# Helix swaps in a minibinder against a LURP-one-related protein

The target was a LURP-one-related family protein from Chloroflexi bacterium RBG_13_48_10. The binder was an 87-residue minibinder.

Target sequence: MRQKTVSIGNDYWVENEQAEKVYEIDGKIGVSKNFVFEDAHGKKLAKIRKVLLTVRETMEIEGPDGEILAMVKKALFTPLMEHFVVNMNHGPDLEIHGNILDHEYTIVEGRNQVAKVSKKLFNLRDSYSISIEPGQDDVIILSVVVCIDEMTHSGK

Starting binder sequence: MSEEELEGLTPAQKEIKRLKKKTWDAFIEKLREFDKIENVIEELFDKGIITFKQAKELDNAVMALGIRAYLEYEKVMEPIEKLEEEQ

Structure prediction before any mutation:
Amino acid sequence: MRQKTVSIGNDYWVENEQAEKVYEIDGKIGVSKNFVFEDAHGKKLAKIRKVLLTVRETMEIEGPDGEILAMVKKALFTPLMEHFVVNMNHGPDLEIHGNILDHEYTIVEGRNQVAKVSKKLFNLRDSYSISIEPGQDDVIILSVVVCIDEMTHSGK
Amino acid sequence: MSEEELEGLTPAQKEIKRLKKKTWDAFIEKLREFDKIENVIEELFDKGIITFKQAKELDNAVMALGIRAYLEYEKVMEPIEKLEEEQ
């Protein structure tokens, strides 16, 4: 089980269990909901962007070489529950279940939990605590968390 | 449900948790079927068979199915949670 903390400001940055910065997810100047996912050295690992003119609200995760890795789609929402579907280009799709308005949800592959996400409310700024199961891709899971944060109506 | 979550529960408490899981799973399966409908709507739009406006109208109708399924799920789960509290 790997723990990551995602801090929210003008951009997102990610720390490991030792509070070391391991990733940075930077917004593009002048382009809403468009981000570059980088390692601590500035190497591009992914690109995240809102897809325009879609039936369901959609954000796209693209690999460093331009391949579409996943599409995160907003499906159902109520005051107590939001449901997202992650269409994976390779491998099984993911789903998000839980109370996303309280920032507590799980990411699942079929019946198997692959990550758990909860919001930390005691920071000077909002952050998420993310527990990632062994064998899961940090870049995909953390990109999905950013997509959900961007598509949630809590002032974003 | 993990073995750790079940530790220390009475047989009755375990059966109530099993009922909660089955209720949740039934609801999730409905959402998965609605997602399949949404996939078809998106495909029809992408192929140009329907317009964006028509696709959004269909999307809204499927969303209404999802909202109703959630409300019906809550009507079943709320009494189950009350039984759980009484154990």

The site on the target was a run of strands, including Lys73 to Thr78, Met81 to Asn87 and Leu94 to His97, flanked by loops at Leu53 to Arg56, Leu80 and Gly98. It mixed greasy surface with charge: Arg56 and Lys73 were basic, Glu95 acidic.

Two binder helices covered it. In helix 1, Trp24, Ile28 and Leu31 lay against Met81, His97, Leu76 and His83. Arg32 paired with Glu95, while Asp35 and Glu42 paired with Arg56. In helix 2, Phe52, Lys56 and Asp59 met the loop around Val55, Met63 covered Ala75 and Leu76, and Tyr70 touched Met81.

Structures and outcomes alike were computed, and no experiment stands behind them. Each round changed the best design so far, called the baseline.

## Round 1: p.Trp24Tyr

With the swap p.Trp24Tyr in helix 1, the binder was predicted to rank below the baseline. The starting Trp24 packed against the target's Met81 and His97. Tyr24 instead hydrogen-bonded to the backbone of Gly98. Nearby, binder Glu38 gained a salt bridge with Arg56, but Asp35 lost its own and its contact with Val85. The smaller ring's lost packing may have outweighed the new hydrogen bond. Trp24 stayed.

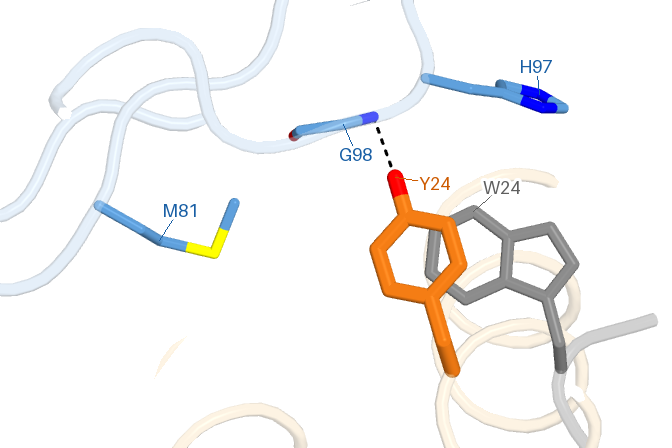
Close-up of p.Trp24Tyr, with the old side chain in gray, the new one in orange and the target's Met81, His97 and Gly98 in blue. Each close-up shows one of several predicted models, with close polar atoms joined by dashes; a bond that most other predictions lack is treated as absent in the text.

## Round 2: p.Arg32Tyr

Predicted binding affinity following p.Arg32Tyr, also in helix 1, turned out lower. Arg32 had formed a salt bridge with the target's Glu95 and a hydrogen bond to the backbone of Gly110. Tyr32 spread over His83, Val85, Glu95 and His97 and hydrogen-bonded to the backbones of Phe84 and Ile96. Binder Trp24 lost His97, and Phe45 lost Val55. Losing the charge pair may have mattered, though the new contacts looked rich enough that they did not clearly explain the result. Arg32 was retained.

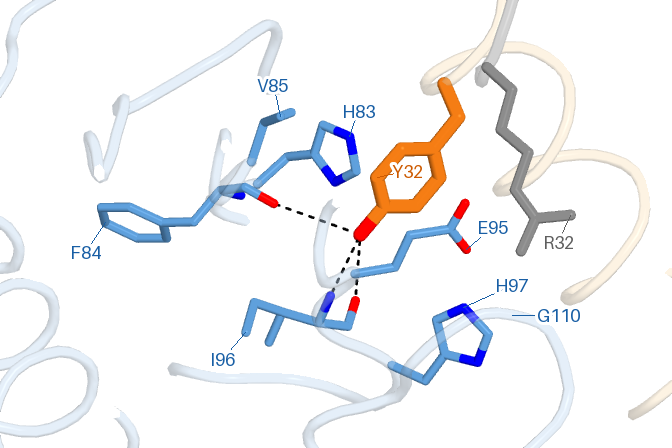
Close-up of p.Arg32Tyr with the target's His83, Phe84, Val85, Glu95, Ile96, His97 and Gly110.

## Round 3: p.Glu38Tyr, p.Phe52Leu and p.Tyr70Phe

The grip of the variant carrying p.Glu38Tyr, p.Phe52Leu and p.Tyr70Phe was predicted to loosen greatly. In the baseline, Glu38 lay against the target's Arg56, Phe52 against Leu53 and Thr54, and Tyr70 against Met81. The new complex had no reliably predicted arrangement, so no replacement contacts could be read. Removing the acid beside Arg56 may have hurt, but the three swaps could not be separated. None was carried forward.

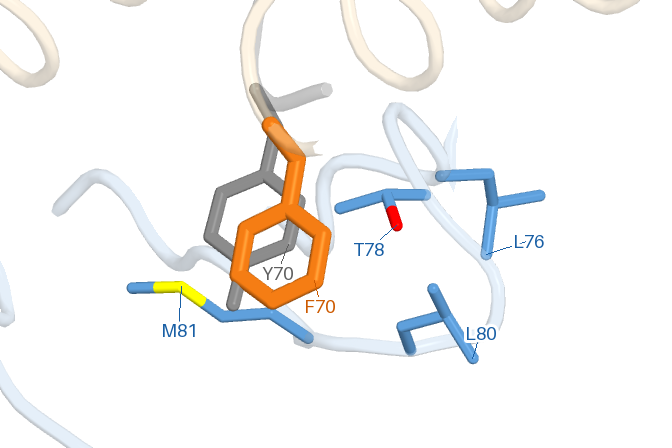
Close-up of p.Tyr70Phe with the target's Leu76, Thr78, Leu80 and Met81.

## Round 4: p.Leu31Trp, p.Asp35Tyr and p.Lys56Tyr

For the variant combining p.Leu31Trp, p.Asp35Tyr and p.Lys56Tyr, binding was expected to be far weaker than the baseline's. Leu31 had filled a spot beside the target's Leu76 and His83. Asp35 had bridged to Arg56, hydrogen-bonded to His83 and touched Val85, and Lys56 had hydrogen-bonded to the backbone of Val55. Where the three aromatic rings would sit was left uncertain. Loss of Asp35's negative charge was one plausible cause, but blame could not be assigned. The baseline stood.

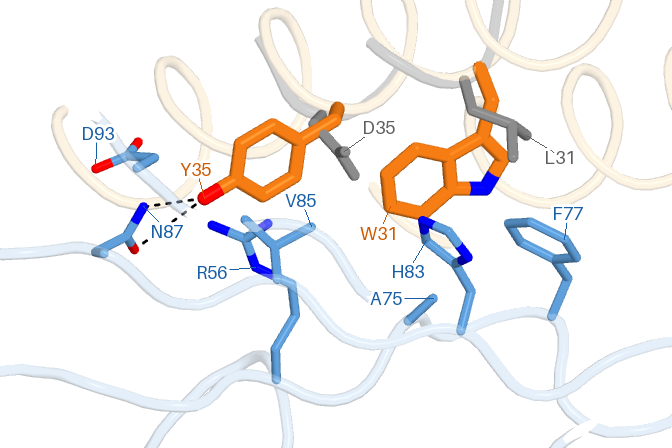
Close-up of p.Asp35Tyr and p.Leu31Trp with the target's Arg56, Ala75, Phe77, His83, Val85, Asn87 and Asp93.

## Round 5: p.Glu42Asp

With p.Glu42Asp, the binder was predicted to rank far below the baseline. Glu42, in helix 1, had made salt bridges with both Arg56 and Lys73 of the target while also resting on Val55. Aspartate kept the negative charge on a shorter side chain, which probably reached those partners less well. The prediction gave no dependable pose to confirm this. Glu42 was kept.

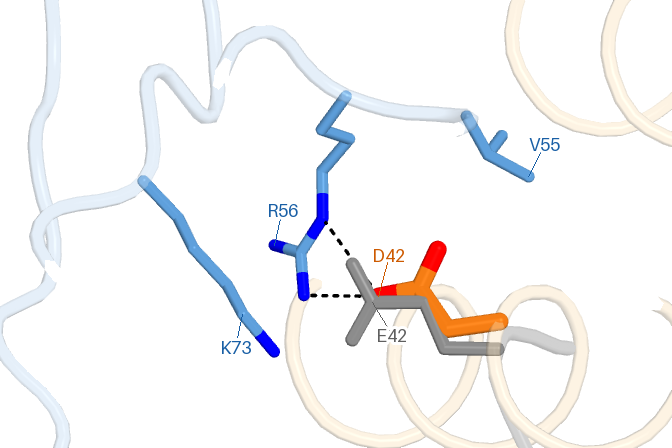
Close-up of p.Glu42Asp with the target's Val55, Arg56 and Lys73.

## Round 6: p.Ile28Ala, p.Arg32Lys and p.Gly66Asn

Predicted binding affinity following p.Ile28Ala, p.Arg32Lys and p.Gly66Asn turned out much lower. Ile28 had covered the target's His97, Arg32 had paired with Glu95, and Gly66 in helix 2 had made only slight contact with Leu76. Lysine preserved the positive charge, so charge alone did not account for the fall. Alanine's smaller greasy surface may have contributed. With the binding arrangement unresolved, the swaps could not be told apart, and all three were dropped.

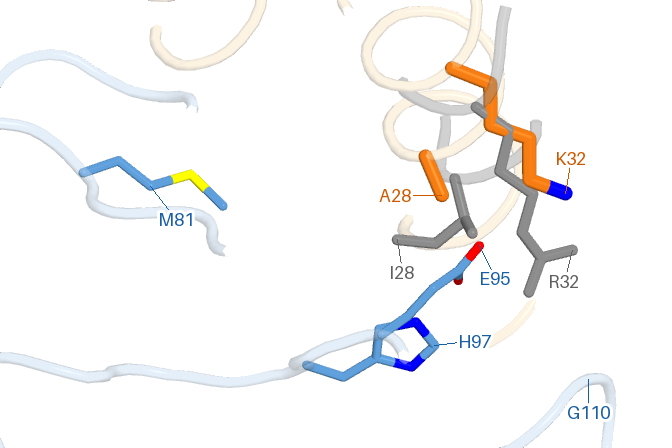
Close-up of p.Arg32Lys and p.Ile28Ala with the target's Met81, Glu95, His97 and Gly110.

## Round 7: p.Ala55Leu

The grip of the p.Ala55Leu variant was predicted to loosen greatly. Ala55, in helix 2, had sat at the edge of contact with the target's Val55. Leucine was also greasy but larger, and the likeliest reading is that this spot lacked room for the extra bulk. That remained an inference, since the variant's placement was not trustworthy. Ala55 remained.

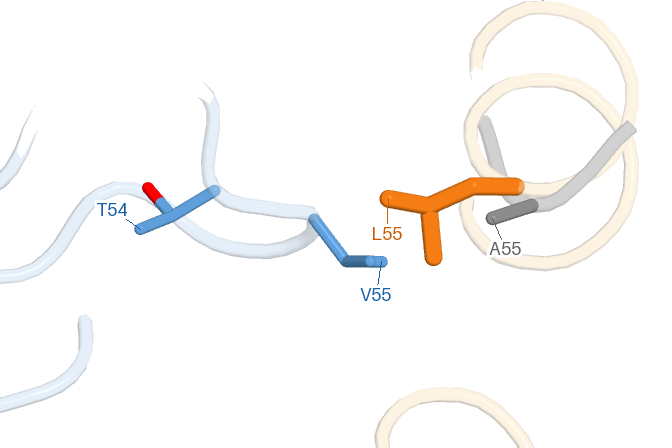
Close-up of p.Ala55Leu, with the variant laid onto the earlier design's pose, beside the target's Thr54 and Val55.

## Round 8: p.Arg32Tyr, p.Asp35Gln and p.Glu38Asp

For the variant with p.Arg32Tyr, p.Asp35Gln and p.Glu38Asp, binding was expected to be far weaker than the baseline's. The swaps replaced the partner of the target's Glu95, the acid bridged to Arg56, and the longer acid resting on Arg56. Glutamine at 35 could still hydrogen-bond but carried no charge to pair with Arg56, which may have cost binding. No firm pose emerged, and the separate effects stayed unknown. The baseline was unchanged.

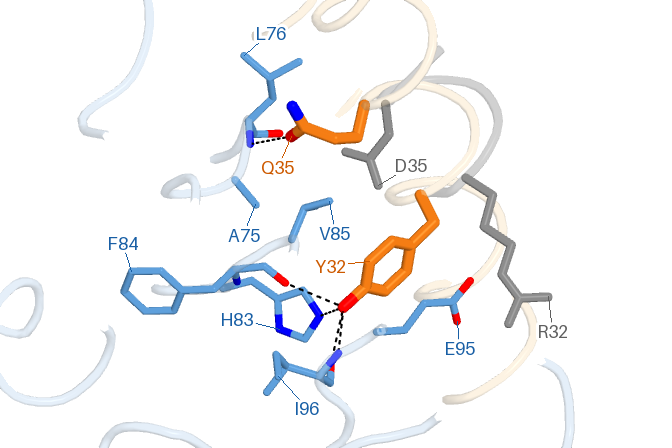
Close-up of p.Arg32Tyr and p.Asp35Gln with the target's Ala75, Leu76, His83, Phe84, Val85, Glu95 and Ile96.

## Round 9: p.Trp24Tyr, p.Arg32Tyr and p.Tyr70Phe

With p.Trp24Tyr, p.Arg32Tyr and p.Tyr70Phe together, the binder was predicted to rank above the baseline. Tyr24 now both packed on the target's His97 and hydrogen-bonded to the backbone of Gly98. Tyr32 covered His83, Val85 and Glu95 and hydrogen-bonded to the backbones of Phe84 and Ile96. Phe70 touched Leu80 as well as Met81.

Binder Leu31 gained Met81, while Phe52 lost Leu53 and Met63 lost Leu76. The first two swaps had each fallen short alone, so the gain may have come from the combination; p.Tyr70Phe was never tested by itself. All three became part of the new baseline.

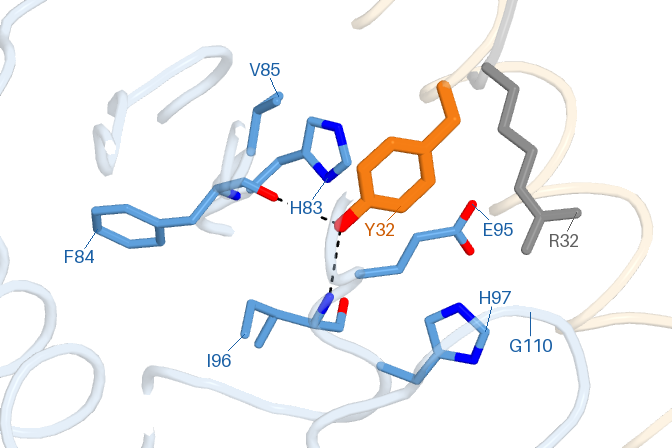
Close-up of p.Arg32Tyr with the target's His83, Phe84, Val85, Glu95, Ile96, His97 and Gly110.

## Round 10: p.Tyr32Ser, p.Asn39Glu and p.Phe70Trp

Predicted binding affinity following p.Tyr32Ser, p.Asn39Glu and p.Phe70Trp turned out much lower. Tyr32 had supplied the broad contact over His83, Val85 and Glu95, Asn39 a hydrogen bond to the target's Arg56, and Phe70 the packing on Leu80 and Met81. Serine was polar but had no ring to cover that surface, a likely part of the loss. The modelled pose was too uncertain to weigh the other two swaps. The baseline kept its residues.

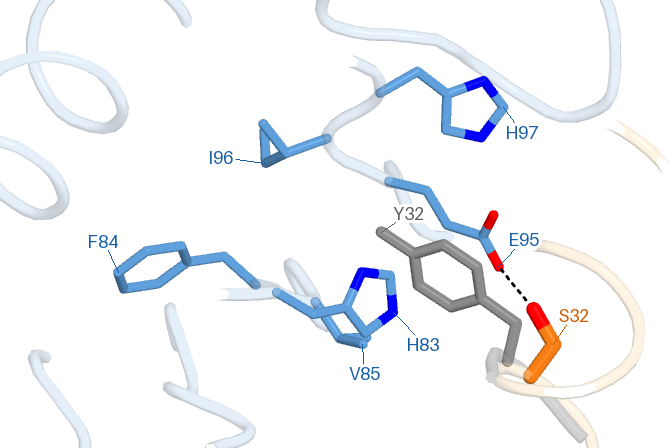
Close-up of p.Tyr32Ser with the target's His83, Phe84, Val85, Glu95, Ile96 and His97.

## Round 11: p.Tyr24Phe

The grip of the p.Tyr24Phe variant was predicted to loosen greatly. Tyr24 had packed on the target's His97 and hydrogen-bonded to the backbone of Gly98. Phe24 shifted onto Met81, Gly98 and Asn99, and binder Leu31 let go of Met81. Phenylalanine differs from tyrosine only in lacking the hydroxyl, so the missing hydrogen bond was the likely cost. Tyr24 was kept.

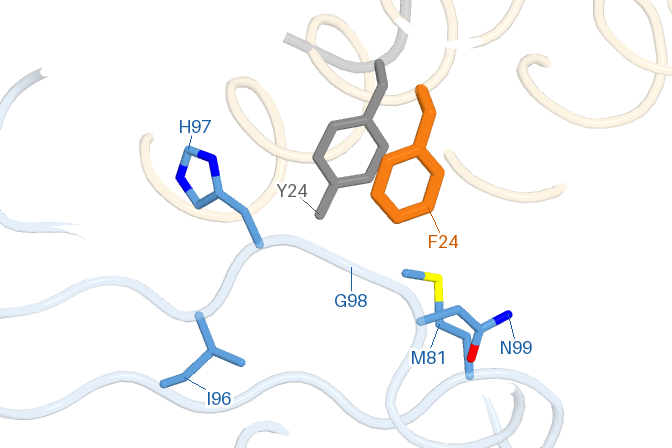
Close-up of p.Tyr24Phe with the target's Met81, Ile96, His97, Gly98 and Asn99.

## Round 12: p.Ile28Tyr

For the p.Ile28Tyr variant, binding was expected to be on par with the baseline's. Ile28 had packed on the target's His97. Tyr28 did the same and added a hydrogen bond to the backbone of Gly98. Binder Glu38 also gained a salt bridge with Arg56 and Met63 gained Leu76, while Leu31 lost Met81. The listed gains outnumbered the losses, so the contacts did not explain why the prediction stayed level. Ile28 was not replaced.

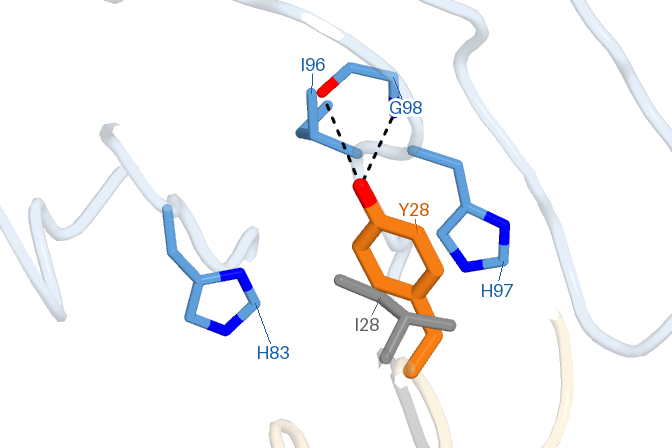
Close-up of p.Ile28Tyr with the target's His83, Ile96, His97 and Gly98.

## Round 13: p.Tyr24Met, p.Leu31Phe and p.Glu38Arg

With p.Tyr24Met, p.Leu31Phe and p.Glu38Arg, the binder was predicted to rank far below the baseline. Tyr24 had held His97 and the backbone of Gly98, Leu31 had packed on Leu76, Met81 and His83, and Glu38 had rested on the target's Arg56. Arginine at 38 would have set positive charge against positive charge, a probable penalty. The combined swaps yielded no settled pose, so their shares were unclear. None was adopted.

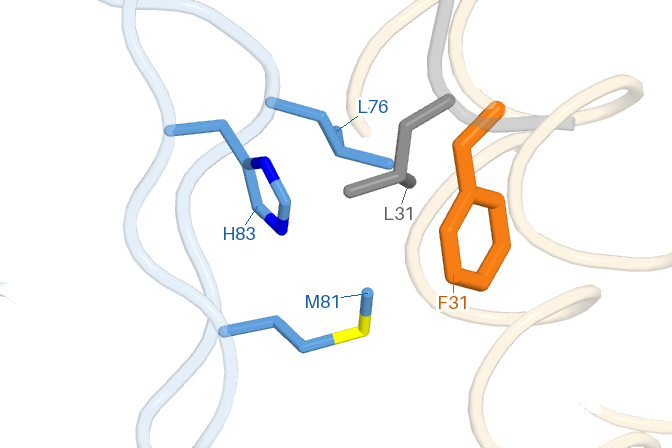
Close-up of p.Leu31Phe with the target's Leu76, Met81 and His83.

## Round 14: p.Glu38Gln

Predicted binding affinity following p.Glu38Gln turned out higher. Glu38 had only packed on the target's Arg56. Gln38 kept that contact and hydrogen-bonded to both Arg56 and the backbone of Ala75. In helix 2, binder Ala55 gained Val55, and Met63 gained Ala75 and Leu76. Leu31 lost Met81, and Asp35 lost its hydrogen bond to His83. The neutral, polar amide probably suited this spot through its added hydrogen bonds. Gln38 entered the baseline.

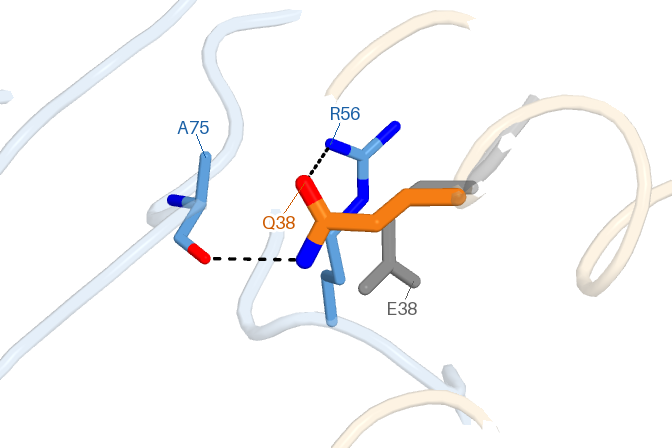
Close-up of p.Glu38Gln with the target's Arg56 and Ala75.

## Round 15: p.Tyr24Trp

The grip of the p.Tyr24Trp variant was predicted to loosen greatly. Trp24 packed on the target's Gly98 and Asn99, giving up Tyr24's contact with His97 and its hydrogen bond to the backbone of Gly98. Binder Asp35 regained a hydrogen bond to His83, but Ala55 lost Val55 and Met63 lost Ala75. The lost hydrogen bond probably mattered here. Tryptophan had been the better choice in the starting design, so the preference at 24 seemed to depend on its surroundings. Tyr24 stayed.

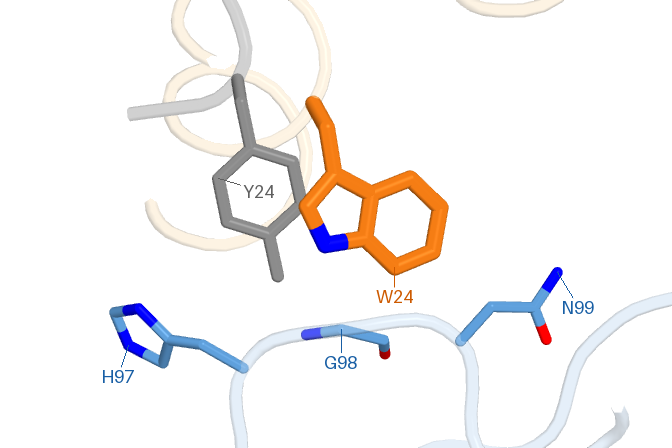
Close-up of p.Tyr24Trp with the target's His97, Gly98 and Asn99.

## Round 16: p.Asp35Pro, p.Gln38Ile and p.Asn39Asp

For the variant carrying p.Asp35Pro, p.Gln38Ile and p.Asn39Asp, binding was expected to be far weaker than the baseline's. Asp35 had bridged to the target's Arg56, Gln38 had hydrogen-bonded to Arg56 and the backbone of Ala75, and Asn39 had hydrogen-bonded to Arg56. Proline tends to disrupt a helix, and isoleucine cannot replace the glutamine side chain's hydrogen bonds; either could have contributed. The variant's pose was not dependable. The baseline was left intact.

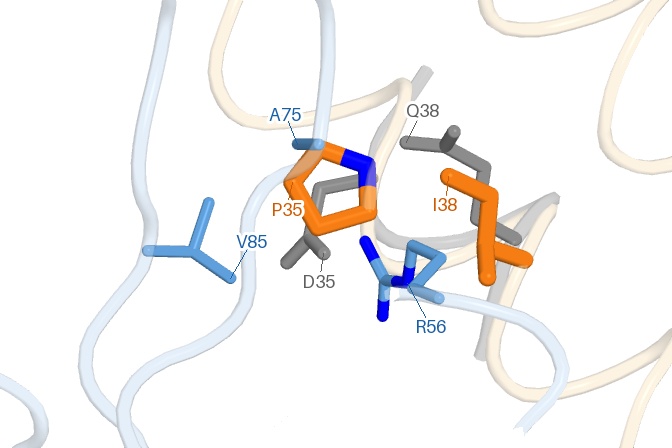
Close-up of p.Asp35Pro and p.Gln38Ile, with the variant laid onto the earlier design's pose, beside the target's Arg56, Ala75 and Val85.

## Round 17: p.Gln38Leu, p.Lys56Arg and p.Phe70Tyr

With p.Gln38Leu, p.Lys56Arg and p.Phe70Tyr, the binder was predicted to rank far below the baseline. Leu38 still packed on the target's Arg56 but lost both hydrogen bonds. Arg56 of the binder made little of Lys56's former contact with the target's Val55, while Tyr70 kept Leu80 and Met81. Binder Phe45 and Ala55 also lost Val55, although Asp35 gained His83 and Glu42 gained packing on the target's Arg56. The nonpolar leucine's missing hydrogen bonds were a likely factor, not an isolated one. All three swaps were set aside.

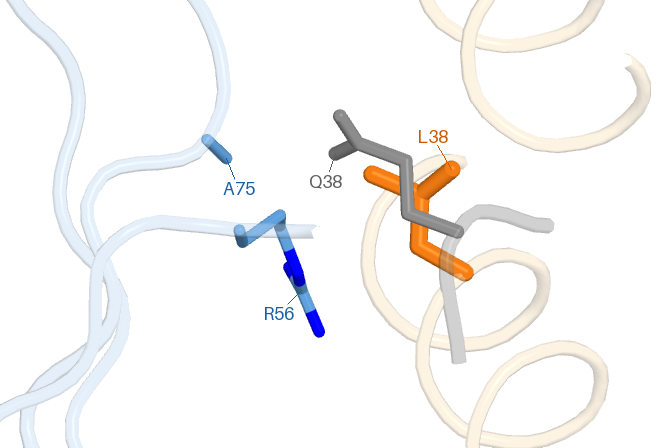
Close-up of p.Gln38Leu with the target's Arg56 and Ala75.

## Round 18: p.Tyr32Phe

Predicted binding affinity following p.Tyr32Phe turned out much lower. Phe32 kept the packing on the target's His83, Val85 and Glu95 and added His97, but lost the hydrogen bonds to the backbones of Phe84 and Ile96. Asp35 gained a hydrogen bond to His83, whereas binder Phe45 and Ala55 lost Val55 and Ile67 lost Leu76. Since the ring contacts survived, the missing hydroxyl was the likely cause. Tyr32 was retained.

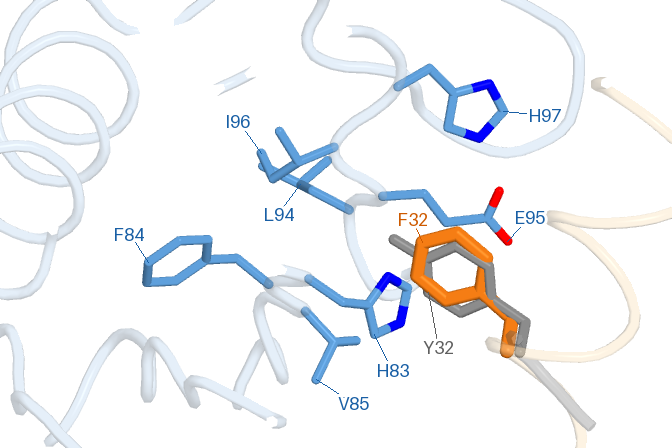
Close-up of p.Tyr32Phe with the target's His83, Phe84, Val85, Leu94, Glu95, Ile96 and His97.

## The best design

The overall best was the round 14 design, carrying p.Trp24Tyr, p.Arg32Tyr, p.Glu38Gln and p.Tyr70Phe. It was predicted to bind far better than the starting design, with a confidently modelled interface.

Final binder sequence: MSEEELEGLTPAQKEIKRLKKKTYDAFIEKLYEFDKIQNVIEELFDKGIITFKQAKELDNAVMALGIRAFLEYEKVMEPIEKLEEEQ

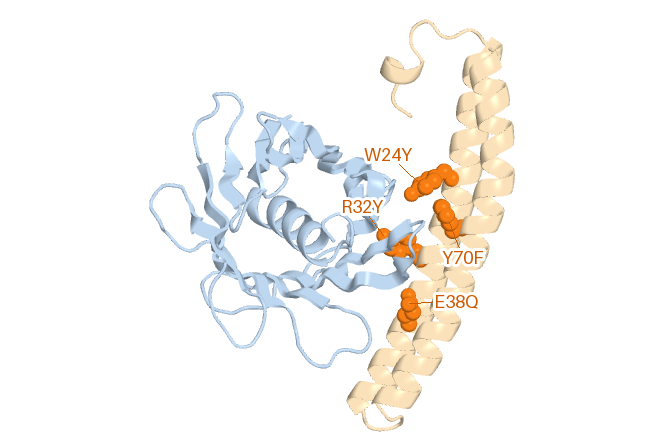
The whole final complex, with the target in pale blue, the binder in pale orange and the side chains that differ from the start as orange spheres.

## What this target wants from a binder

The predictions favored aromatic side chains that could also hydrogen-bond along the strand edge near His83 to Gly98. Tyrosine at binder positions 24 and 32 met that need in the final setting, and phenylalanine at either was predicted to be much worse. Both tyrosines had looked inferior when introduced alone, so they are best considered together, alongside Phe70. Position 28 accepted isoleucine or tyrosine about equally.

Around the target's Arg56 and Lys73, the predictions favored an acid of the right length at 42, where glutamate outdid aspartate, and a neutral hydrogen-bonding glutamine at 38. Asp35 and Asn39 also engaged Arg56, but their replacements were tried only in groups, so their individual worth is unproven. Arginine at 38 and proline at 35 remain sensible things to avoid, on general chemistry more than on isolated evidence.

In helix 2, the predictions favored a small residue at 55, where leucine alone was predicted to be far worse. Phe52, Met63, Ile67 and Phe70 supplied greasy contact with Leu53, Ala75, Leu76, Leu80 and Met81, while Lys56 hydrogen-bonded to the backbone of Val55. Swaps at 52, 56 and 70 came only in combinations, and 63 and 67 were never varied, so these are reasonable positions to preserve rather than settled rules.